Designing a minibinder against a pectinesterase inhibitor domain protein from Linum tenue

This site poses a problem of mixed chemistry. Its helices display leucines, valines and a phenylalanine right beside a string of arginines and a lysine, so a binder has to cover nonpolar surface while accommodating positive charge. The target is a pectinesterase inhibitor domain-containing protein from Linum tenue, and the sequence shown may be just one domain of it. All structures and binding effects described here come from a prediction model, and none from a laboratory measurement.

Target sequence: MEDLVGVSMKLTARNATRIVKRISRMLITRGAAMDPYCRHALGDCLELYADAKGELNDAAKDVFEYRDCFKANVEVSAAMDSASTCEDGFRERRYRSGHPLAVENEVFFRLTAVLLSFINMLHYN

The starting design is a 66-residue minibinder with three helices: MSLAEEFEEAAEKAFEVVDEARERGVGEEEASYYYSKVLKAMEDGDLEEAVKIFREMADEIEKLIE

Each mutant makes one swap in the binder and is compared with the reference, the best design up to that point. Residues belong to the binder unless identified as the target's.

1. S36→D changes a helix 2 serine that hydrogen-bonds to target R110. In the presence of this swap, predicted binding appears enhanced. The aspartate forms a salt bridge with the same arginine, so the gain plausibly comes from giving a positive side chain a charged partner in place of a neutral one. This mutant becomes the reference.

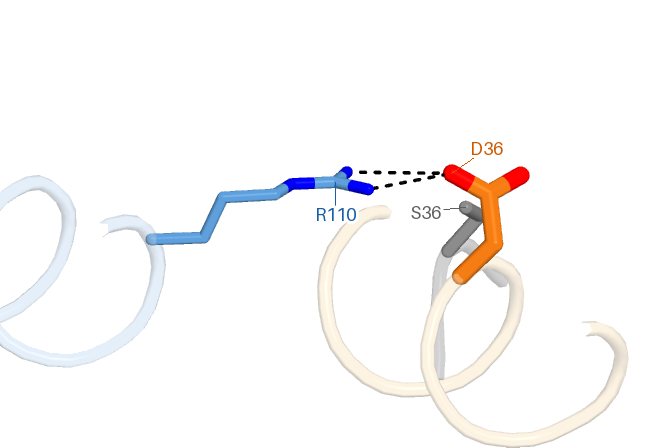
S36→D beside target R110, with the old side chain in gray, the new one in orange and the target's residues in blue. In every panel, a dashed line is a polar contact in that particular model; the text follows the consensus of the predictions, so the two can differ.

2. F15→Q replaces a helix 1 ring that lies against target L11, R14 and R18. Predicted binding after the swap is stronger. Glutamine keeps only the R18 contact, while Y35 loses target V103 and M42 loses target L111. A polar side chain may suit this arginine-lined spot better than a bulky nonpolar ring, even with less packing. Q15 is carried forward.

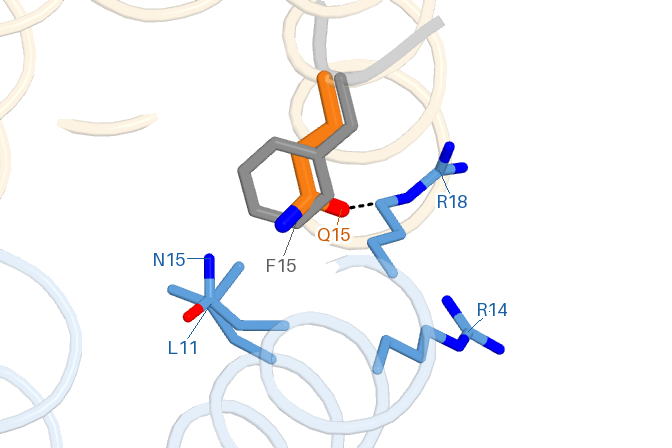
F15→Q with target L11, R14, N15 and R18.

3. A4→I enlarges a helix 1 alanine that only grazes target V7. Adding it should make the modelled binding no different. Isoleucine does reach target D3 and V7, but this edge of the interface is probably too exposed for extra nonpolar surface to count. The reference keeps A4.

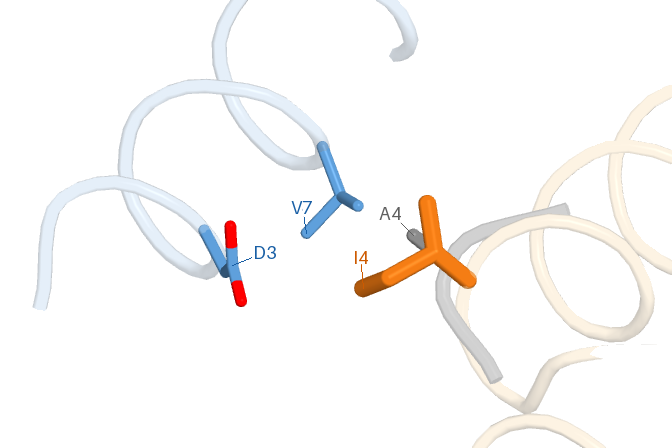
A4→I with target D3 and V7.

4. L39→I alters a helix 2 leucine resting against target R110 and L111. From what the model says, the swap likely enhances binding. Isoleucine meets the same residues, so the contacts do not explain the gain, although branching nearer the backbone may give a closer fit. I39 joins the reference.

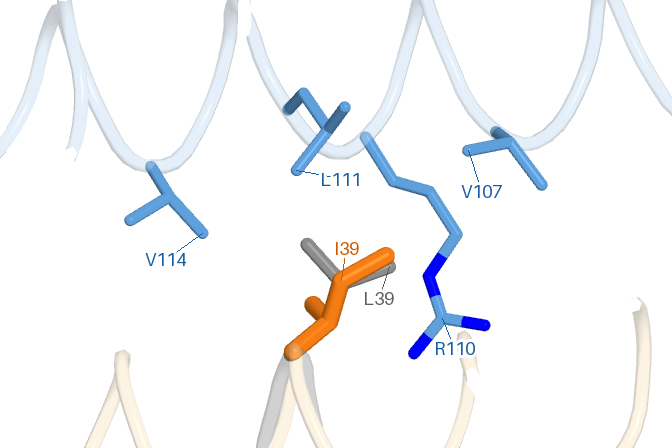
L39→I with target V107, R110, L111 and V114.

5. Y35→F removes the hydroxyl from a helix 2 tyrosine that covers target V107. Benchmarked against the reference, the mutant ranks far lower for predicted binding. The ring still meets V107, but packing is lost between D19 and target R18, I39 and target L111, and M42 and target V114. The hydroxyl may help seat the binder, though no specific partner for it is evident. Y35 stays.

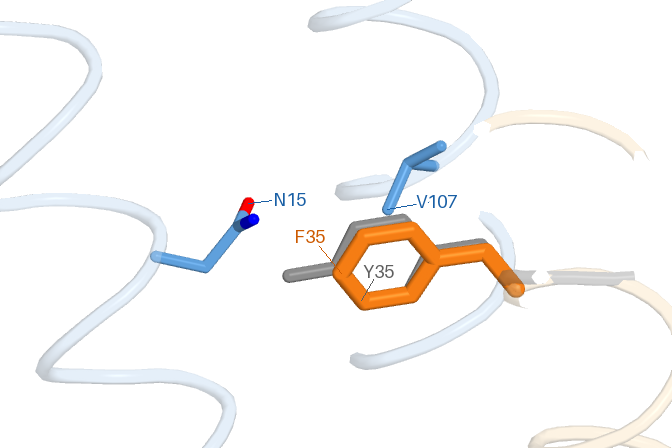
Y35→F with target N15 and V107.

6. Y35→M puts a flexible chain in place of the same tyrosine over target V107. Per the model, this probably lowers affinity sharply. Methionine hardly reaches V107, and E28 leaves target V103 and sits near the like-charged target E104. D19 also loses its packing with target R18, and M42 with target F118. Together with the phenylalanine result, this suggests that nonpolar bulk alone cannot substitute for tyrosine, which is retained.

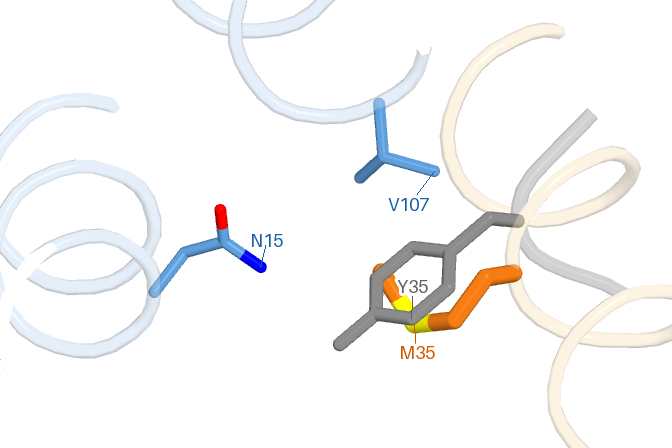
Y35→M with target N15 and V107.

7. F7→Y adds a hydroxyl to a helix 1 ring that sits against target V7 and L11. With this swap present, computed binding appears greatly diminished. Tyrosine keeps those contacts, but M42 comes away from target S8, L11 and V114. A polar group in this nonpolar cluster probably disturbs the neighboring packing. The reference keeps F7.

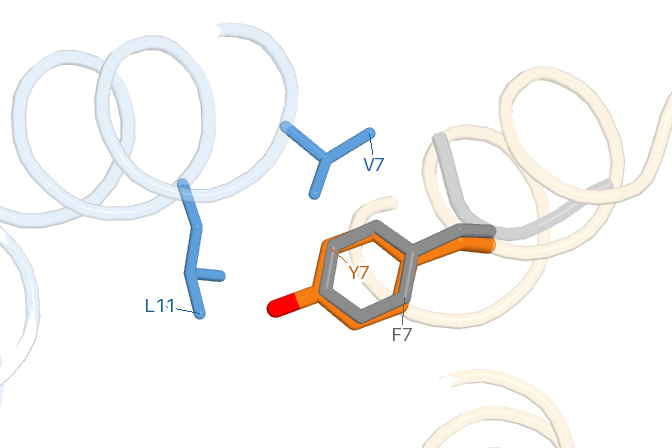
F7→Y with target V7 and L11.

8. Q15→D introduces a negative charge where glutamine leans on target R18. Predicted binding afterward is about the same. Aspartate forms salt bridges with target R14 and R18, while D19 loses its packing with R18 and E28 with target V103. Those losses, or the cost of pulling water away from the charges, may cancel the benefit. Q15 remains.

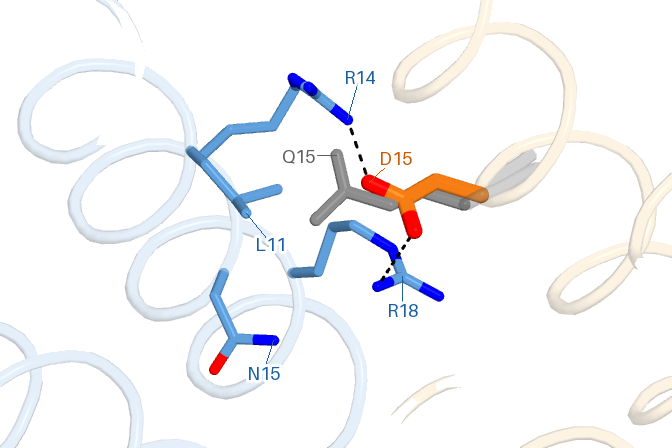
Q15→D with target L11, R14, N15 and R18.

9. M42→W enlarges a helix 2 methionine nestled among target S8, L11, V114 and F118. Adding it should make binding much weaker, according to the prediction. Tryptophan gains target L4 and V7 but gives up L11. E8 loses its packing with target K10, and L47 with target V7, while R22 gains a hydrogen bond to the backbone of target P100. The rigid ring likely shifts the binder where methionine could bend to fit. M42 is kept.

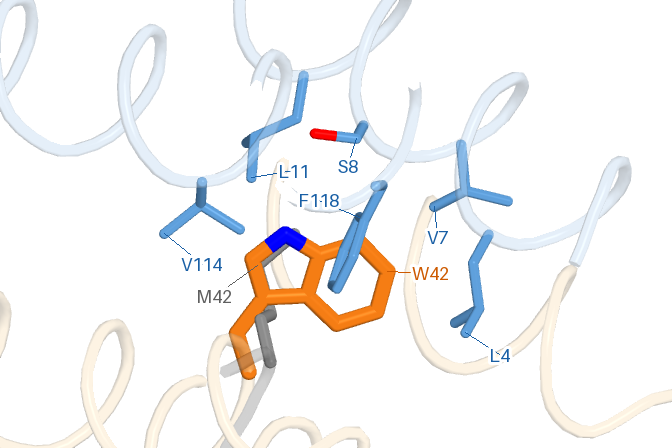
M42→W with target L4, V7, S8, L11, V114 and F118.

10. A11→V adds bulk to a helix 1 alanine in marginal contact with target L11. The model indicates that this likely diminishes binding by a wide margin. Valine makes fuller contact with that leucine, but M42 loses target L11, V114 and F118. The larger side chain seems to act as a wedge, and valine is also a poorer helix former than alanine. The swap is dropped.

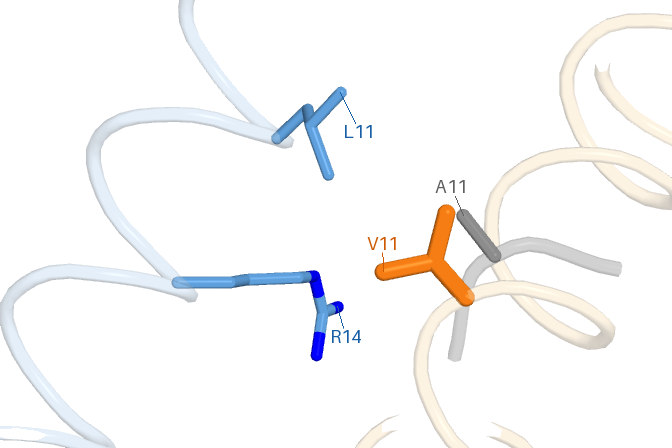
A11→V with target L11 and R14.

11. F54→Y adds a hydroxyl to the helix 3 phenylalanine that contacts target L11. Against the reference, this mutant ranks far lower in predicted binding. Tyrosine scarcely meets L11, I39 loses target L111, and M42 loses target F118. As at position 7, a hydroxyl appears to fit poorly in the nonpolar surroundings of this leucine. F54 stays.

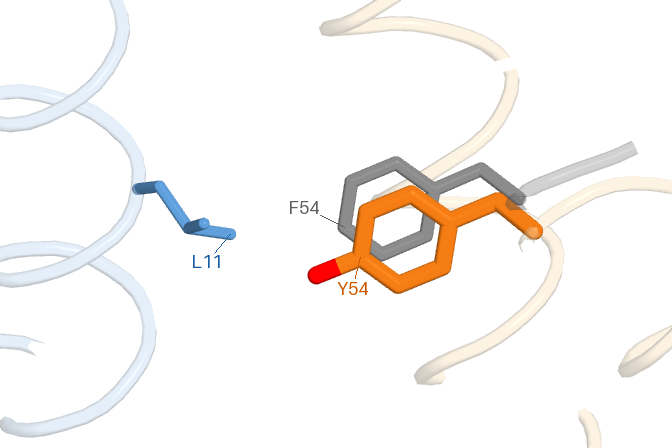
F54→Y with target L11.

12. E16→D shortens a helix 1 glutamate that only brushes target R18. Per the model, the swap probably boosts affinity. Aspartate forms a salt bridge with R18, although M42 loses target F118. Since the charge is unchanged, the likely advantage is placement, with the shorter chain holding its carboxylate where the arginine can use it. The reference now includes D16.

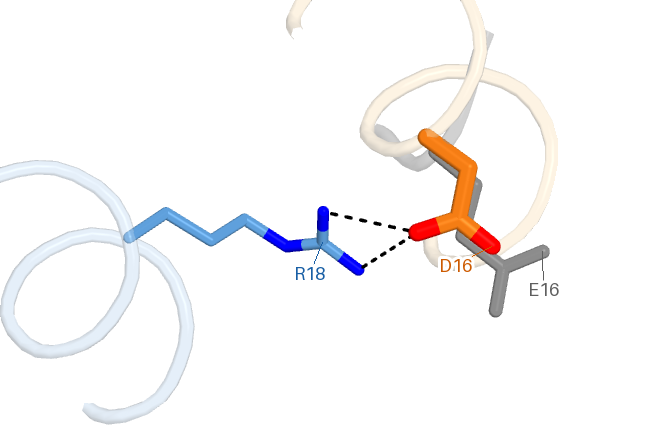
E16→D with target R18.

13. E8→F replaces a helix 1 glutamate that lies along target K10 and forms a salt bridge with it. In the presence of the ring, modelled binding appears diminished. Phenylalanine contacts target V7 and K10 but cannot pair with the lysine's charge, and I39 loses target L111 while M42 loses target V114. The added nonpolar contact apparently does not repay these losses. E8 is retained.

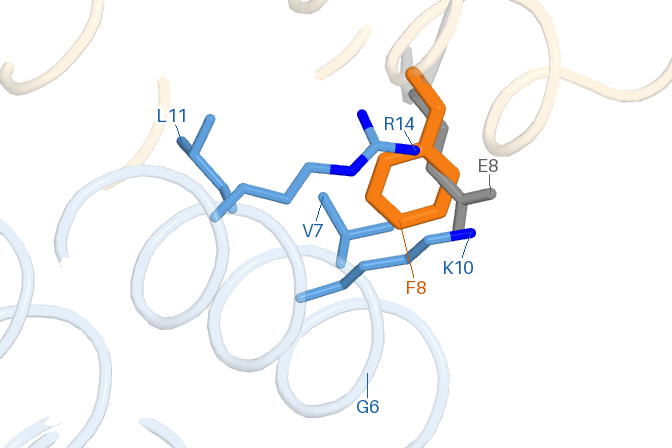
E8→F with target G6, V7, K10, L11 and R14.

14. L47→G removes a helix 3 side chain that covers target L4 and V7. Predicted binding after the swap is much weaker. Glycine keeps only a faint contact with L4, and S32 loses target V103, though E8 gains a salt bridge with target R14. Uncovering the nonpolar patch is the likely cost, and glycine may also loosen the helix. L47 remains.

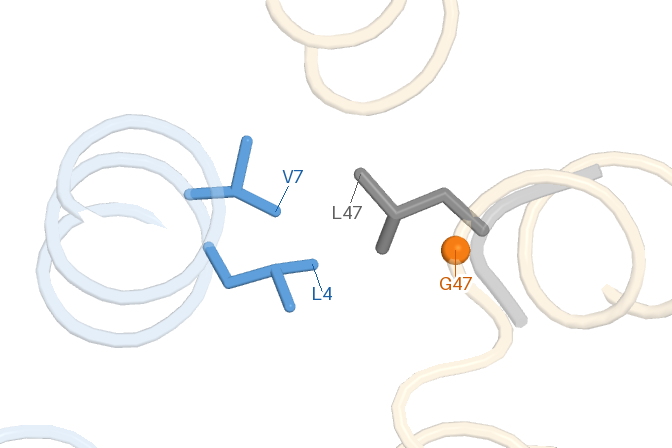
L47→G with target L4 and V7.

15. E23→D shortens a helix 1 glutamate that rests against target R25 and pairs with its charge. Adding it is expected to make binding no different. Aspartate gives up the packing but forms salt bridges with both target R22 and R25. The trade appears even, suggesting that either acid can serve here. The reference keeps E23.

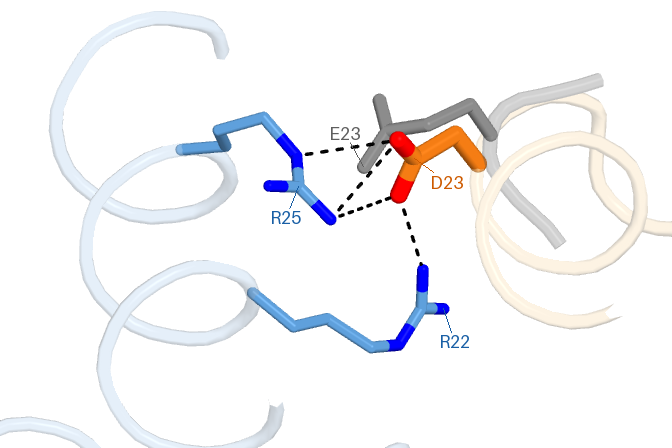
E23→D with target R22 and R25.

16. F54→W puts a larger ring in place of the phenylalanine next to target L11. From what the model says, this likely has no real effect on binding. Tryptophan preserves the L11 contact, while S32 loses target V103. There seems to be room for a bigger ring, so tyrosine's penalty more likely reflects its hydroxyl than its size. F54 is kept.

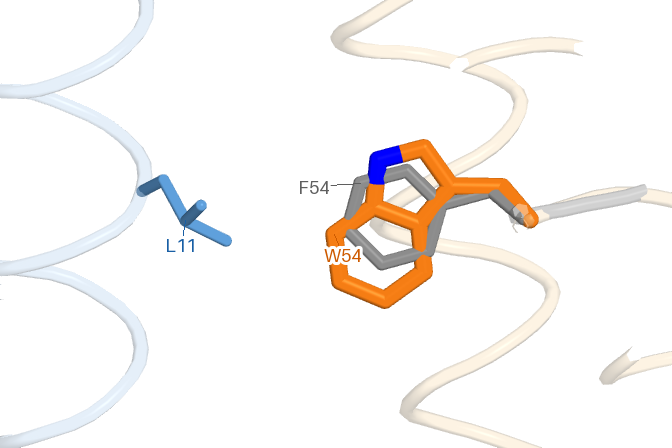
F54→W with target L11.

17. L47→M exchanges the leucine over target L4 and V7 for an unbranched chain of similar size. The mutant ranks about equally with the reference for predicted binding. Methionine keeps both contacts and adds target D3. Given the glycine result, covering the patch seems to matter more than the exact shape of the cover. L47 stays.

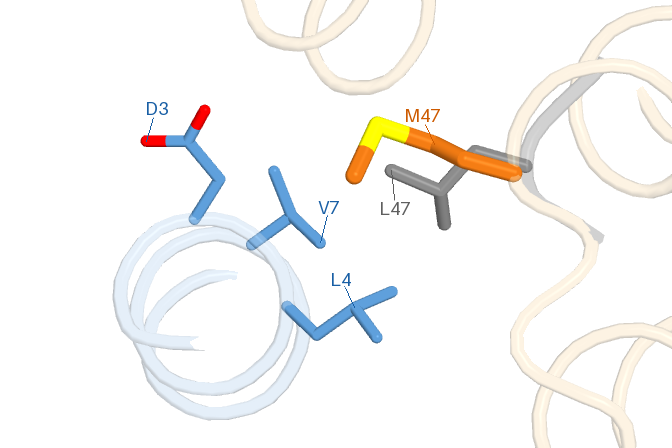
L47→M with target D3, L4 and V7.

18. Q15→E turns the amide beside target R18 into an acid of the same length. Per the model, this probably leaves affinity essentially unaltered. Glutamate lies against target R14 and R18 and forms salt bridges with both, while E8 switches its salt bridge from target K10 to R14. As with aspartate, charge at this position seems to add nothing over a neutral polar group. Q15 remains.

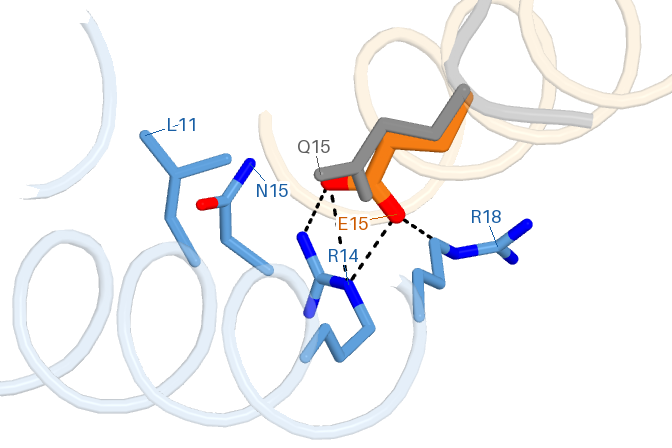
Q15→E with target L11, R14, N15 and R18.

The best design overall combines S36→D, F15→Q, L39→I and E16→D. It ranks far above the starting design for predicted binding, and its interface is modelled with confidence.

Final sequence: MSLAEEFEEAAEKAQDVVDEARERGVGEEEASYYYDKVIKAMEDGDLEEAVKIFREMADEIEKLIE

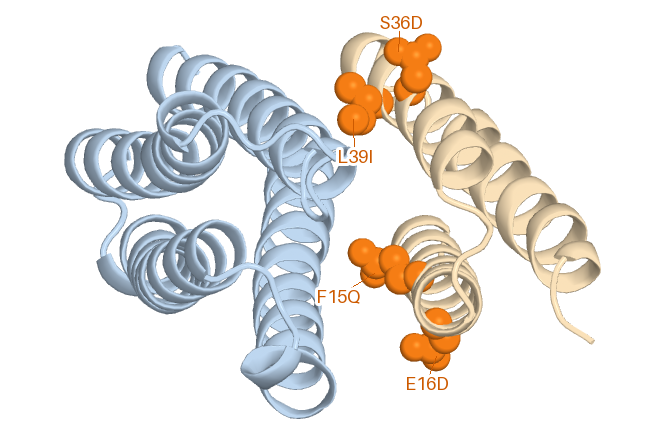
The whole final complex, with the target in pale blue, the binder in pale orange and the side chains that differ from the start as orange spheres.

The predictions favor a closely fitted nonpolar center over target L4, V7, L11, L111 and V114. It is carried by phenylalanine at binder position 7, isoleucine at 39, methionine at 42, leucine or methionine at 47, and phenylalanine or tryptophan at 54, with a small alanine at 11. Over target V107, they favor tyrosine at 35 above either nonpolar alternative tried.

Around that center, the predictions favor well-placed acids: D36 for target R110, D16 for target R18, E8 for target K10, and either acid at 23 for target R25. Position 15 does best with a polar side chain, neutral or acidic. The swaps to avoid are those that add a hydroxyl at 7 or 54, add bulk at 11 or 42, strip the side chain from 47, or put phenylalanine at 8 or 15. Extra contacts alone do not reliably improve predicted binding, and many of the costliest swaps loosen the packing of M42, so that residue is worth checking after any change.